Mutational analysis of an antibody Fv designed against a phage head closure protein

The target is the phage head closure protein from Prevotellamassilia timonensis.

Target sequence: MRAGPMTIKLKLMQPVTTTNRYGEAHTSYKHVRTIWAEQVKMSGSRQEQVAEHFASYAALFRIRSAHPVREHWQVEQLGGYLYNVEAVEPNTRRGLLTLICSRANP

Starting Fv, with heavy chain (HC) and light chain (LC) each numbered sequentially: VH: QVQLQESGAEVMKPGASVKISCKATGYTFTSKYFEWVKQRPGHGLEWIGEINAGKGKTYYNEKFKGKATFTADTSSNTAYMQLSSLTSEDSAVYYCARFVNGNSYWGQGTTLTVSS VL: DIELTQSPATLSVTPGDSVSLSCRASQSIIAILHWYQQKSHESPRLLIKYAKTLLSGIPSRFSGSGSGTDFTLSINSVETEDFGMYFCQQNLNGGLTFGGGTKLEIK

Structure prediction before any mutation:
Amino acid sequence: MRAGPMTIKLKLMQPVTTTNRYGEAHTSYKHVRTIWAEQVKMSGSRQEQVAEHFASYAALFRIRSAHPVREHWQVEQLGGYLYNVEAVEPNTRRGLLTLICSRANP
Amino acid sequence: QVQLQESGAEVMKPGASVKISCKATGYTFTSKYFEWVKQRPGHGLEWIGEINAGKGKTYYNEKFKGKATFTADTSSNTAYMQLSSLTSEDSAVYYCARFVNGNSYWGQGTTLTVSS
Amino acid sequence: DIELTQSPATLSVTPGDSVSLSCRASQSIIAILHWYQQKSHESPRLLIKYAKTLLSGIPSRFSGSGSGTDFTLSINSVETEDFGMYFCQQNLNGGLTFGGGTKLEIK
Repeated sequence: MRAGPMTIKLKLMQPVTTTNRYGEAHTSYKHVRTIWAEQVKMSGSRQEQVAEHFASYAALFRIRSAHPVREHWQVEQLGGYLYNVEAVEPNTRRGLLTLICSRANP
Repeated sequence: QVQLQESGAEVMKPGASVKISCKATGYTFTSKYFEWVKQRPGHGLEWIGEINAGKGKTYYNEKFKGKATFTADTSSNTAYMQLSSLTSEDSAVYYCARFVNGNSYWGQGTTLTVSS
Repeated sequence: DIELTQSPATLSVTPGDSVSLSCRASQSIIAILHWYQQKSHESPRLLIKYAKTLLSGIPSRFSGSGSGTDFTLSINSVETEDFGMYFCQQNLNGGLTFGGGTKLEIK
């Protein structure tokens, strides 16, 4: 189901910390839901360079604010890459969040 | 853990060229980018540019095009920056850096002095 | 190109004071702004990423805020080891840009 300019799908992946029988903590990710999103296009000549910087931001996604995503979550773009959510910027006047993401496992 | 080791201090004459090295040890990153940064008193930190060591692709701050040239050797995890046609304005501390997994890793800095 | 303007250039304070350092971007960088500390004769050290996320091992007296064009680094109850230079840095577009820095010095 699409919501206007939101034409891509993201799987929201919640971090879950488990402890093995040796007491070691491991983080895994649980798929919570799949949502519609808009990938925000950045202007300028360096779009491809930004997409290649795995230690810096790699994508901006705009989503509806009702979705339960936070920093340290992952999002997986269907037909695209897996991303770490580095920051969540609200726009309360428009009911939207902007996700600032970096590539996971590049 | 992760360390970036730069080559030692250099004293050069105007018009010469110098090559500064930056070797990464302790861990092999999946990211291949090395960043280069210049620092002079009164000018703060200036980004010179970067090289993707695996692909050899370079990106230069416009201010440093023609001044700096990047190369890399992936087998030794070493990046290089050559500065050409040195002037007194090139006297500075030069850092290499890598930005990986939400962290920054910096070399110790290479002091370059250009004097007649 | 995106320019970062830091103010003030120098802050002279007594240990125990609380301070705020400003960084202003020439255009919106959303929250793609990072703060570094540099002590004399040392390499820069990343304190805060993405405007407000404190790196592991950084004391909780450091905090960051802001979005868009105006950003603040705050130090609650400055300690003697906090004196030095502070830089903001963006990497949204046009490569990396650093601010001119704020020197935090003992009064």

All structures here are computational predictions, and each outcome comes from scoring the modelled interface, not from measurement.

1. The first candidate carries LC G94M, in CDR-L3, where the glycine only grazes target Arg46. The mutation is predicted to be neutral, and the parent sequence is kept. The pose shifts, and the methionine brushes target Ser43, Ser45, Arg46 and Gln49. This polar stretch probably offers little surface against which to bury a hydrophobic side chain.

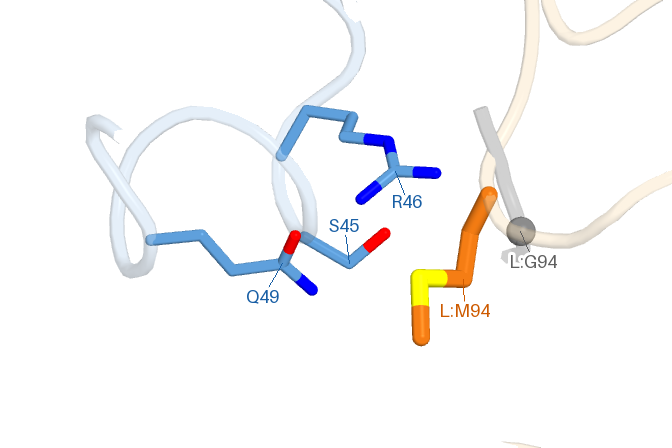
LC G94M, with the old residue in gray, the new side chain in orange, and target Ser45, Arg46 and Gln49 in blue. The close-ups each come from a single predicted structure, whose polar contacts are dashed; the description keeps to bonds found in a majority of the models.

2. HC K57Q removes the charge of a CDR-H2 lysine that lies in marginal contact with target Glu52. The candidate scores level with the parent sequence and is not adopted. The glutamine makes no consistent contact, which suggests that the loose pairing of charges contributes little in this pose.

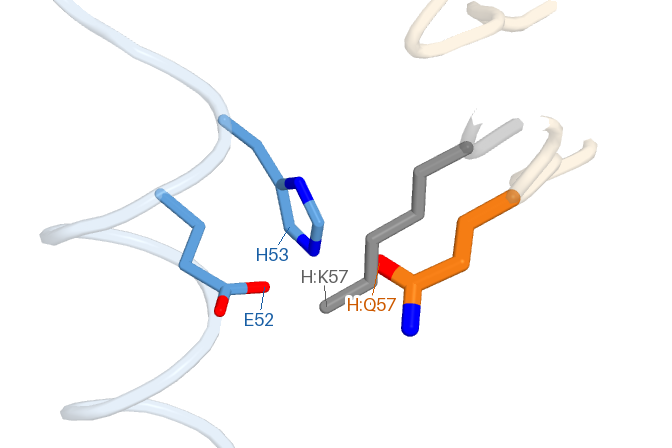
HC K57Q, shown with target Glu52 and His53.

3. HC E50F replaces a CDR-H2 glutamate that hydrogen-bonds to target His53. This candidate scores above the parent sequence and takes its place. In a shifted pose, the phenylalanine rests against target Val50 and His53. HC Glu35 gains hydrogen bonds to target His53 and Tyr57, and HC Tyr59 now meets target Val50. The likely advantage is that the ring covers nonpolar surface on the target helix while another glutamate takes over as the histidine's polar partner.

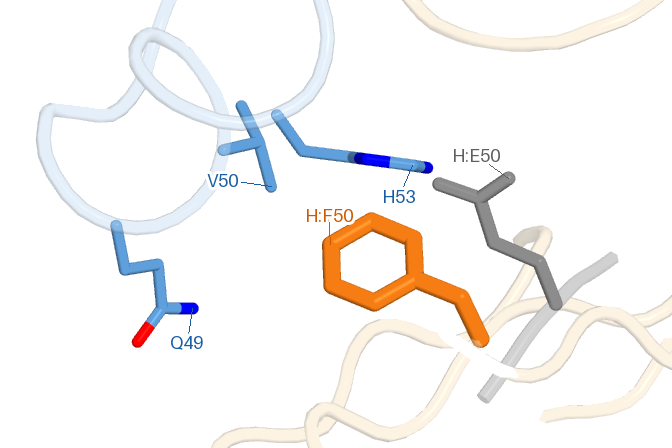
HC E50F, shown with target Gln49, Val50 and His53.

4. LC K49M alters a framework lysine that forms a salt bridge with target Glu86. The mutation is predicted to weaken binding greatly and is rejected. Methionine finds no lasting partner. LC Asn91 and Leu96 gain packing against target Phe54, but HC Glu35 loses its bond to target Tyr57, and LC Asn93 leaves target Met42. Since methionine approximates lysine's shape, the missing charge is the probable cause.

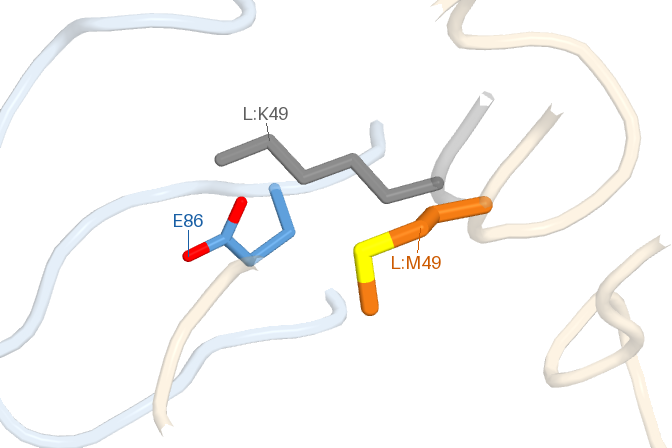
LC K49M, shown with target Glu86.

5. LC Y50F removes the hydroxyl from a CDR-L2 tyrosine that hydrogen-bonds to the backbone of target Tyr57 and lies against target Glu86 and Ile100. The candidate is inferior by the score, so the tyrosine stays. Phenylalanine preserves that packing and also contacts target Ser56 and Tyr57, but it cannot make the hydrogen bond. The added contact apparently does not compensate.

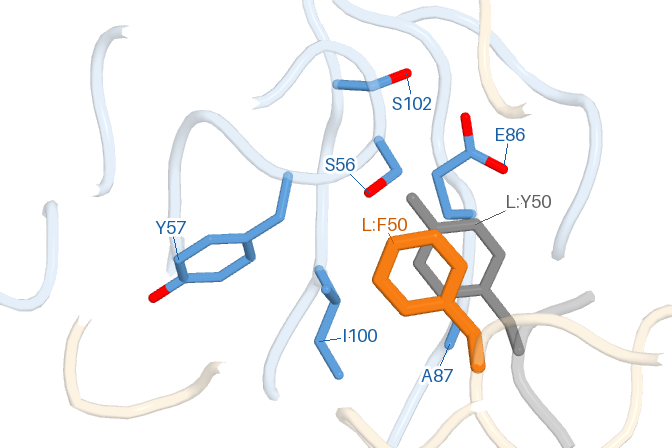
LC Y50F, shown with target Ser56, Tyr57, Glu86 and Ile100.

6. In CDR-H2, HC Y59R replaces the tyrosine that covers target Val50. The result scores below the parent sequence and is set aside. Arginine lies against target Gln49 instead, and the pose moves. LC Ile32 and Tyr50 gain contacts around target Ser56 and Tyr57, while HC Glu35 and Phe99 lose theirs with target Tyr57, and HC Phe50 separates from target Val50. The tyrosine ring may therefore help seat the HC on this helix.

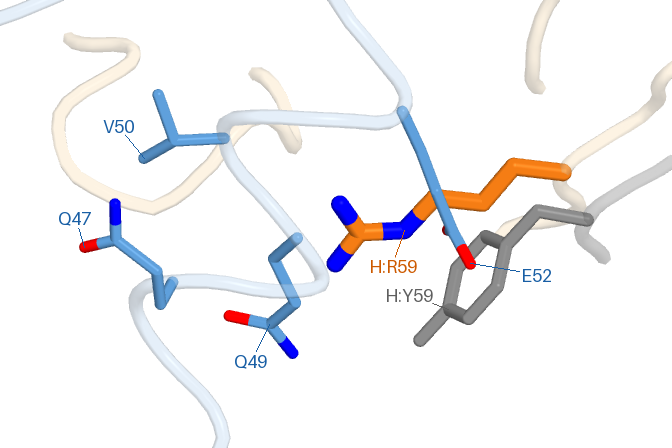
HC Y59R, shown with target Gln47, Gln49, Val50 and Glu52.

7. LC G94R returns to the CDR-L3 glycine, which has no persistent target contact in the current parent sequence. The mutation is predicted to be deleterious, and glycine is retained. Arginine only skims target Ser43, Gly44 and Val50, although HC Trp47 gains contact with target Phe54 and HC Tyr59 with target Gln47. These contacts do not explain the decline. Methionine is tolerated in the starting design, so an unpaired charge or the changed pose may matter more than size alone.

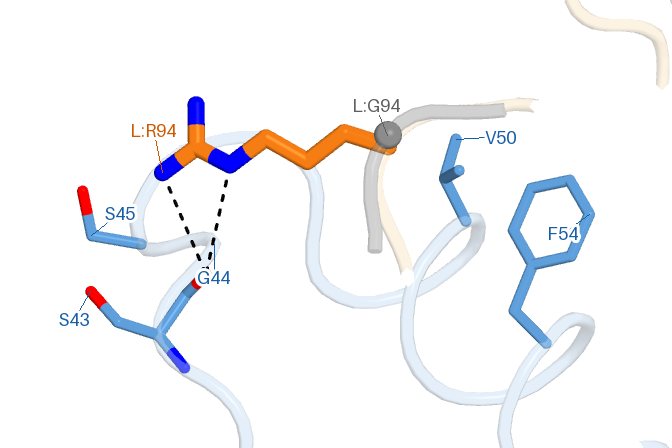
LC G94R, shown with target Ser43, Gly44, Val50 and Phe54.

8. HC N101Y enlarges a CDR-H3 asparagine that just reaches target Ala104 and Pro106. The score is essentially unchanged, and the parent sequence stands. Tyrosine lies along target Arg103, Ala104 and Asn105, and LC Leu96 gains packing with target Phe54. HC Glu35 packs against target His53 but gives up its hydrogen bond to target Tyr57, so the gains and the loss may cancel.

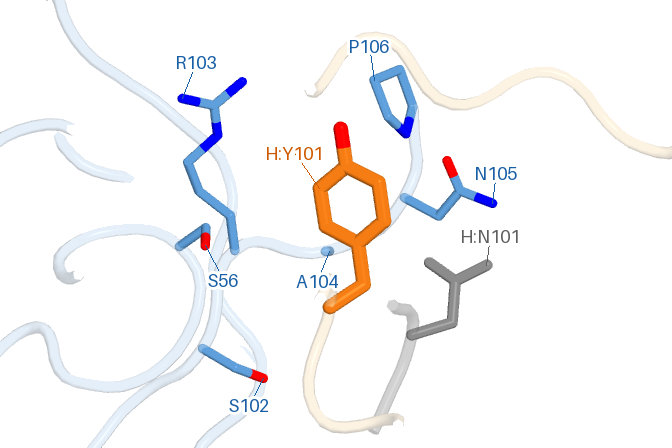
HC N101Y, shown with target Arg103, Ala104, Asn105 and Pro106.

9. LC K49L puts a branched hydrophobic residue in place of the lysine paired with target Glu86. The candidate scores far below the parent sequence and is discarded. Leucine does not engage the target, and packing is lost between LC Ile30 and target Ile100 and between LC Asn93 and target Met42. The agreement with methionine points to the salt bridge as an anchor, even though it comes from the framework.

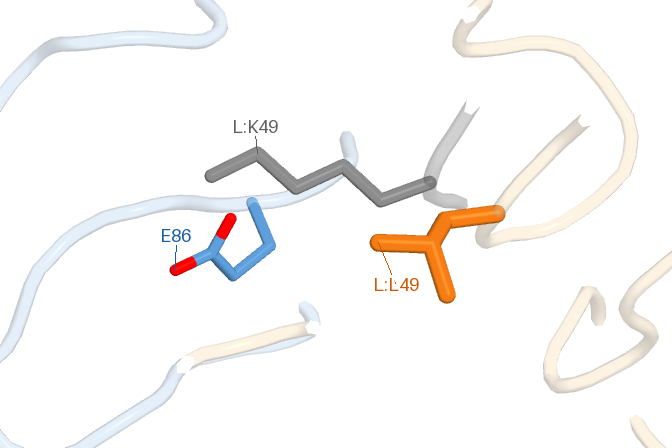
LC K49L, shown with target Glu86.

10. LC L92A shortens a CDR-L3 leucine that sits against target Met42. This mutation is predicted to strengthen binding, and it joins HC E50F in the parent sequence. Alanine still packs against the same methionine, so the contacts give no clear explanation. One possibility is that a methyl group supplies the useful contact while fitting more easily than leucine.

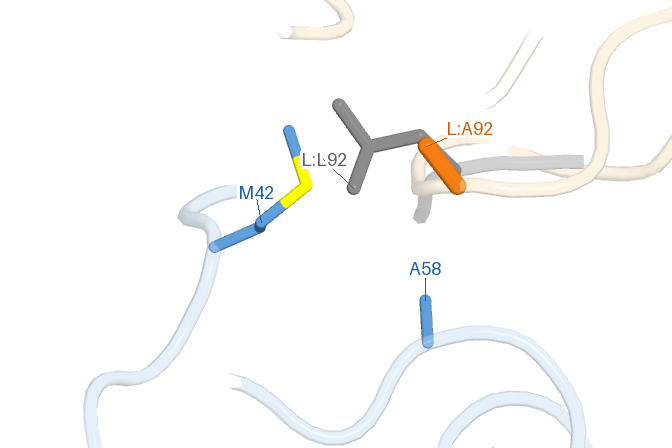
LC L92A, shown with target Met42 and Ala58.

11. HC Y33R exchanges a CDR-H1 tyrosine, packed against target His53, for arginine. By the score the candidate is inferior, and it is not carried forward. The arginine meets target Phe54 in an altered pose. LC Ile32 gains packing with target Tyr57 and LC Asn91 bonds to target Ser56, but HC Glu35 and Phe50 lose their interactions with target His53, and HC Tyr59 leaves target Val50. The tyrosine probably helps hold its neighbors around the histidine.

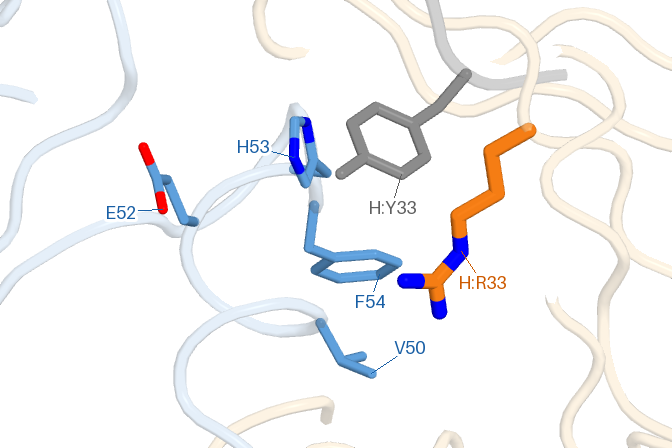
HC Y33R, shown with target Val50, Glu52, His53 and Phe54.

12. HC E35H changes the CDR-H1 glutamate that hydrogen-bonds to target His53 and Tyr57. The predicted effect is strongly deleterious, so glutamate remains. The new histidine touches target His53 but makes neither bond. As the pose shifts, LC Asn91 moves from target Tyr57 to Phe54, and LC Tyr50 bonds to the backbone of target Ser56. A carboxylate can accept hydrogen bonds through both oxygens, an arrangement the imidazole seems unable to reproduce here.

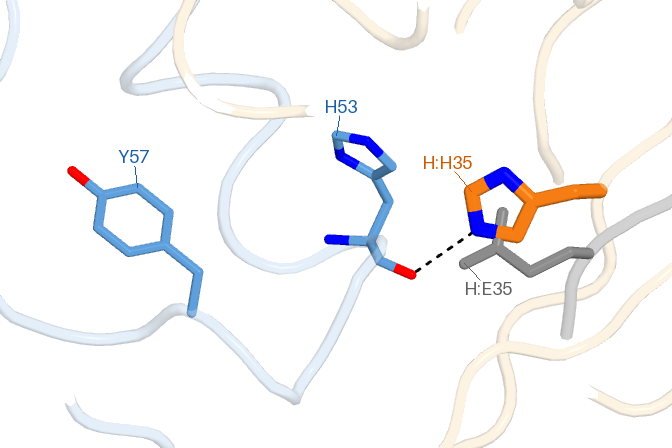
HC E35H, shown with target His53 and Tyr57.

13. LC Y50E substitutes an acid for the tyrosine that bonds to the backbone of target Tyr57 and contacts target Glu86 and Ile100. It scores far below the parent sequence and is dropped. No reliable pose emerges, so its contacts cannot be assigned. Loss of the ring and repulsion from target Glu86 are both plausible causes.

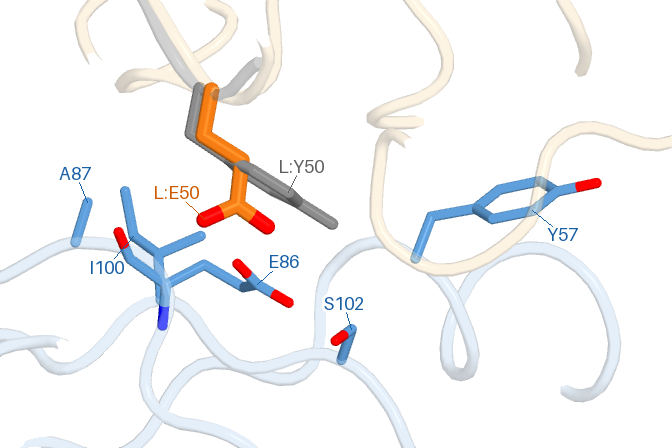
LC Y50E, superimposed on the pose of the parent sequence, with target Tyr57, Glu86 and Ile100.

14. LC Y50H places a smaller, more polar ring at the same site, where tyrosine spans the target's Tyr57 backbone, Glu86 and Ile100. Binding is predicted to weaken sharply, and the parent sequence is unchanged. Histidine contacts target Glu86, Ala87 and Ile100 without making the backbone bond, and LC Ile30 loses target Ile100. Taken together, the substitutions here suggest that both the large hydrophobic ring and its hydroxyl contribute.

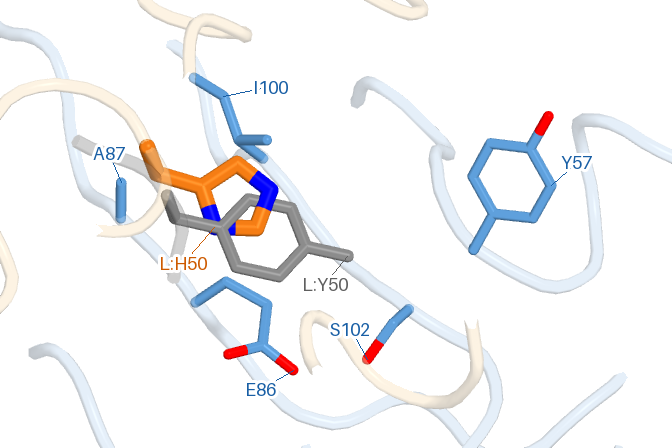
LC Y50H, shown with target Tyr57, Glu86, Ala87 and Ile100.

15. LC L96W enlarges a CDR-L3 leucine that makes only glancing contact with target Phe54. The candidate is superior by the score and becomes the parent sequence. Tryptophan itself merely brushes target His53. Elsewhere, HC Phe50 gains packing with target Gln49, HC Asn101 bonds to the backbone of target Asn105, and the backbone of LC Gly94 bonds to target Tyr57. The benefit is probably indirect, with the larger ring adjusting how the surrounding loops meet the target.

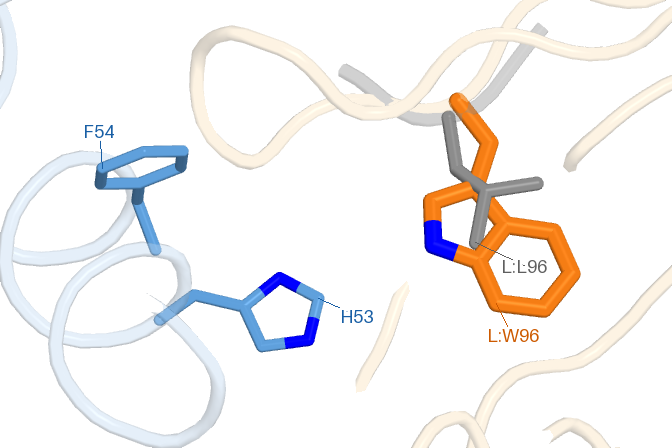
LC L96W, shown with target His53 and Phe54.

The best design combines HC E50F, LC L92A and LC L96W. It scores far above the starting Fv, and its interface is predicted with confidence.

Final sequence: VH: QVQLQESGAEVMKPGASVKISCKATGYTFTSKYFEWVKQRPGHGLEWIGFINAGKGKTYYNEKFKGKATFTADTSSNTAYMQLSSLTSEDSAVYYCARFVNGNSYWGQGTTLTVSS VL: DIELTQSPATLSVTPGDSVSLSCRASQSIIAILHWYQQKSHESPRLLIKYAKTLLSGIPSRFSGSGSGTDFTLSINSVETEDFGMYFCQQNANGGWTFGGGTKLEIK

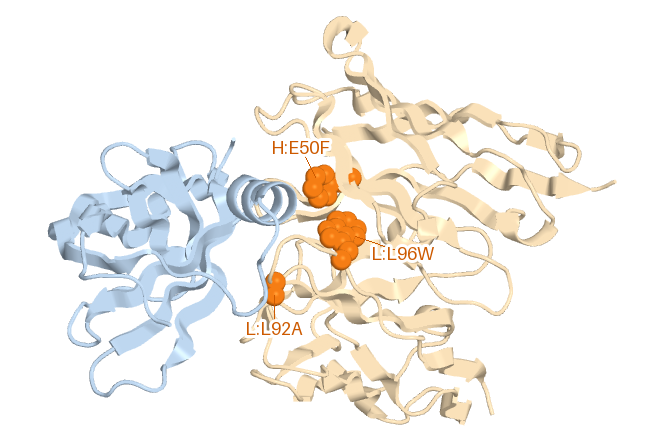
The final complex, with the target in pale blue, the Fv in pale orange and the mutated side chains as orange spheres.

Along the target helix from Gln49 to Tyr57, the predictions favor aromatic side chains around a hydrogen-bond acceptor. HC Tyr33, Phe50, Tyr59 and Phe99 supply the rings, and HC Glu35 bonds to target His53. In the final model, the backbones of LC Asn91 and Gly94 bond to target Tyr57. CDR-L3 fares best with a small residue at LC position 92, beside target Met42, and a bulky tryptophan at LC position 96.

On the target's acidic surface, the predictions favor complementary charge, particularly LC Lys49 opposite target Glu86. Tyrosine is preferred at LC position 50, over target Glu86 and Ile100, although its hydrogen bond to the target backbone is absent from the final model. LC Lys52 pairs with target Glu71, LC Ser67 bonds to target Glu89, and LC Ile30 and Ile32 cover target Ile100, but these positions are untested. HC Lys57 also pairs with target Glu52 in the final model, though its replacement is neutral in the starting design.

The changes to avoid most, by these predictions, are a hydrophobic replacement for LC Lys49, glutamate or histidine for LC Tyr50, and histidine for HC Glu35. Phenylalanine at LC position 50 and arginine at HC positions 33 and 59 or LC position 94 carry smaller but clear penalties. Extra bulk that simply reaches more of the target's loops, as in LC G94M and HC N101Y, brings no predicted gain.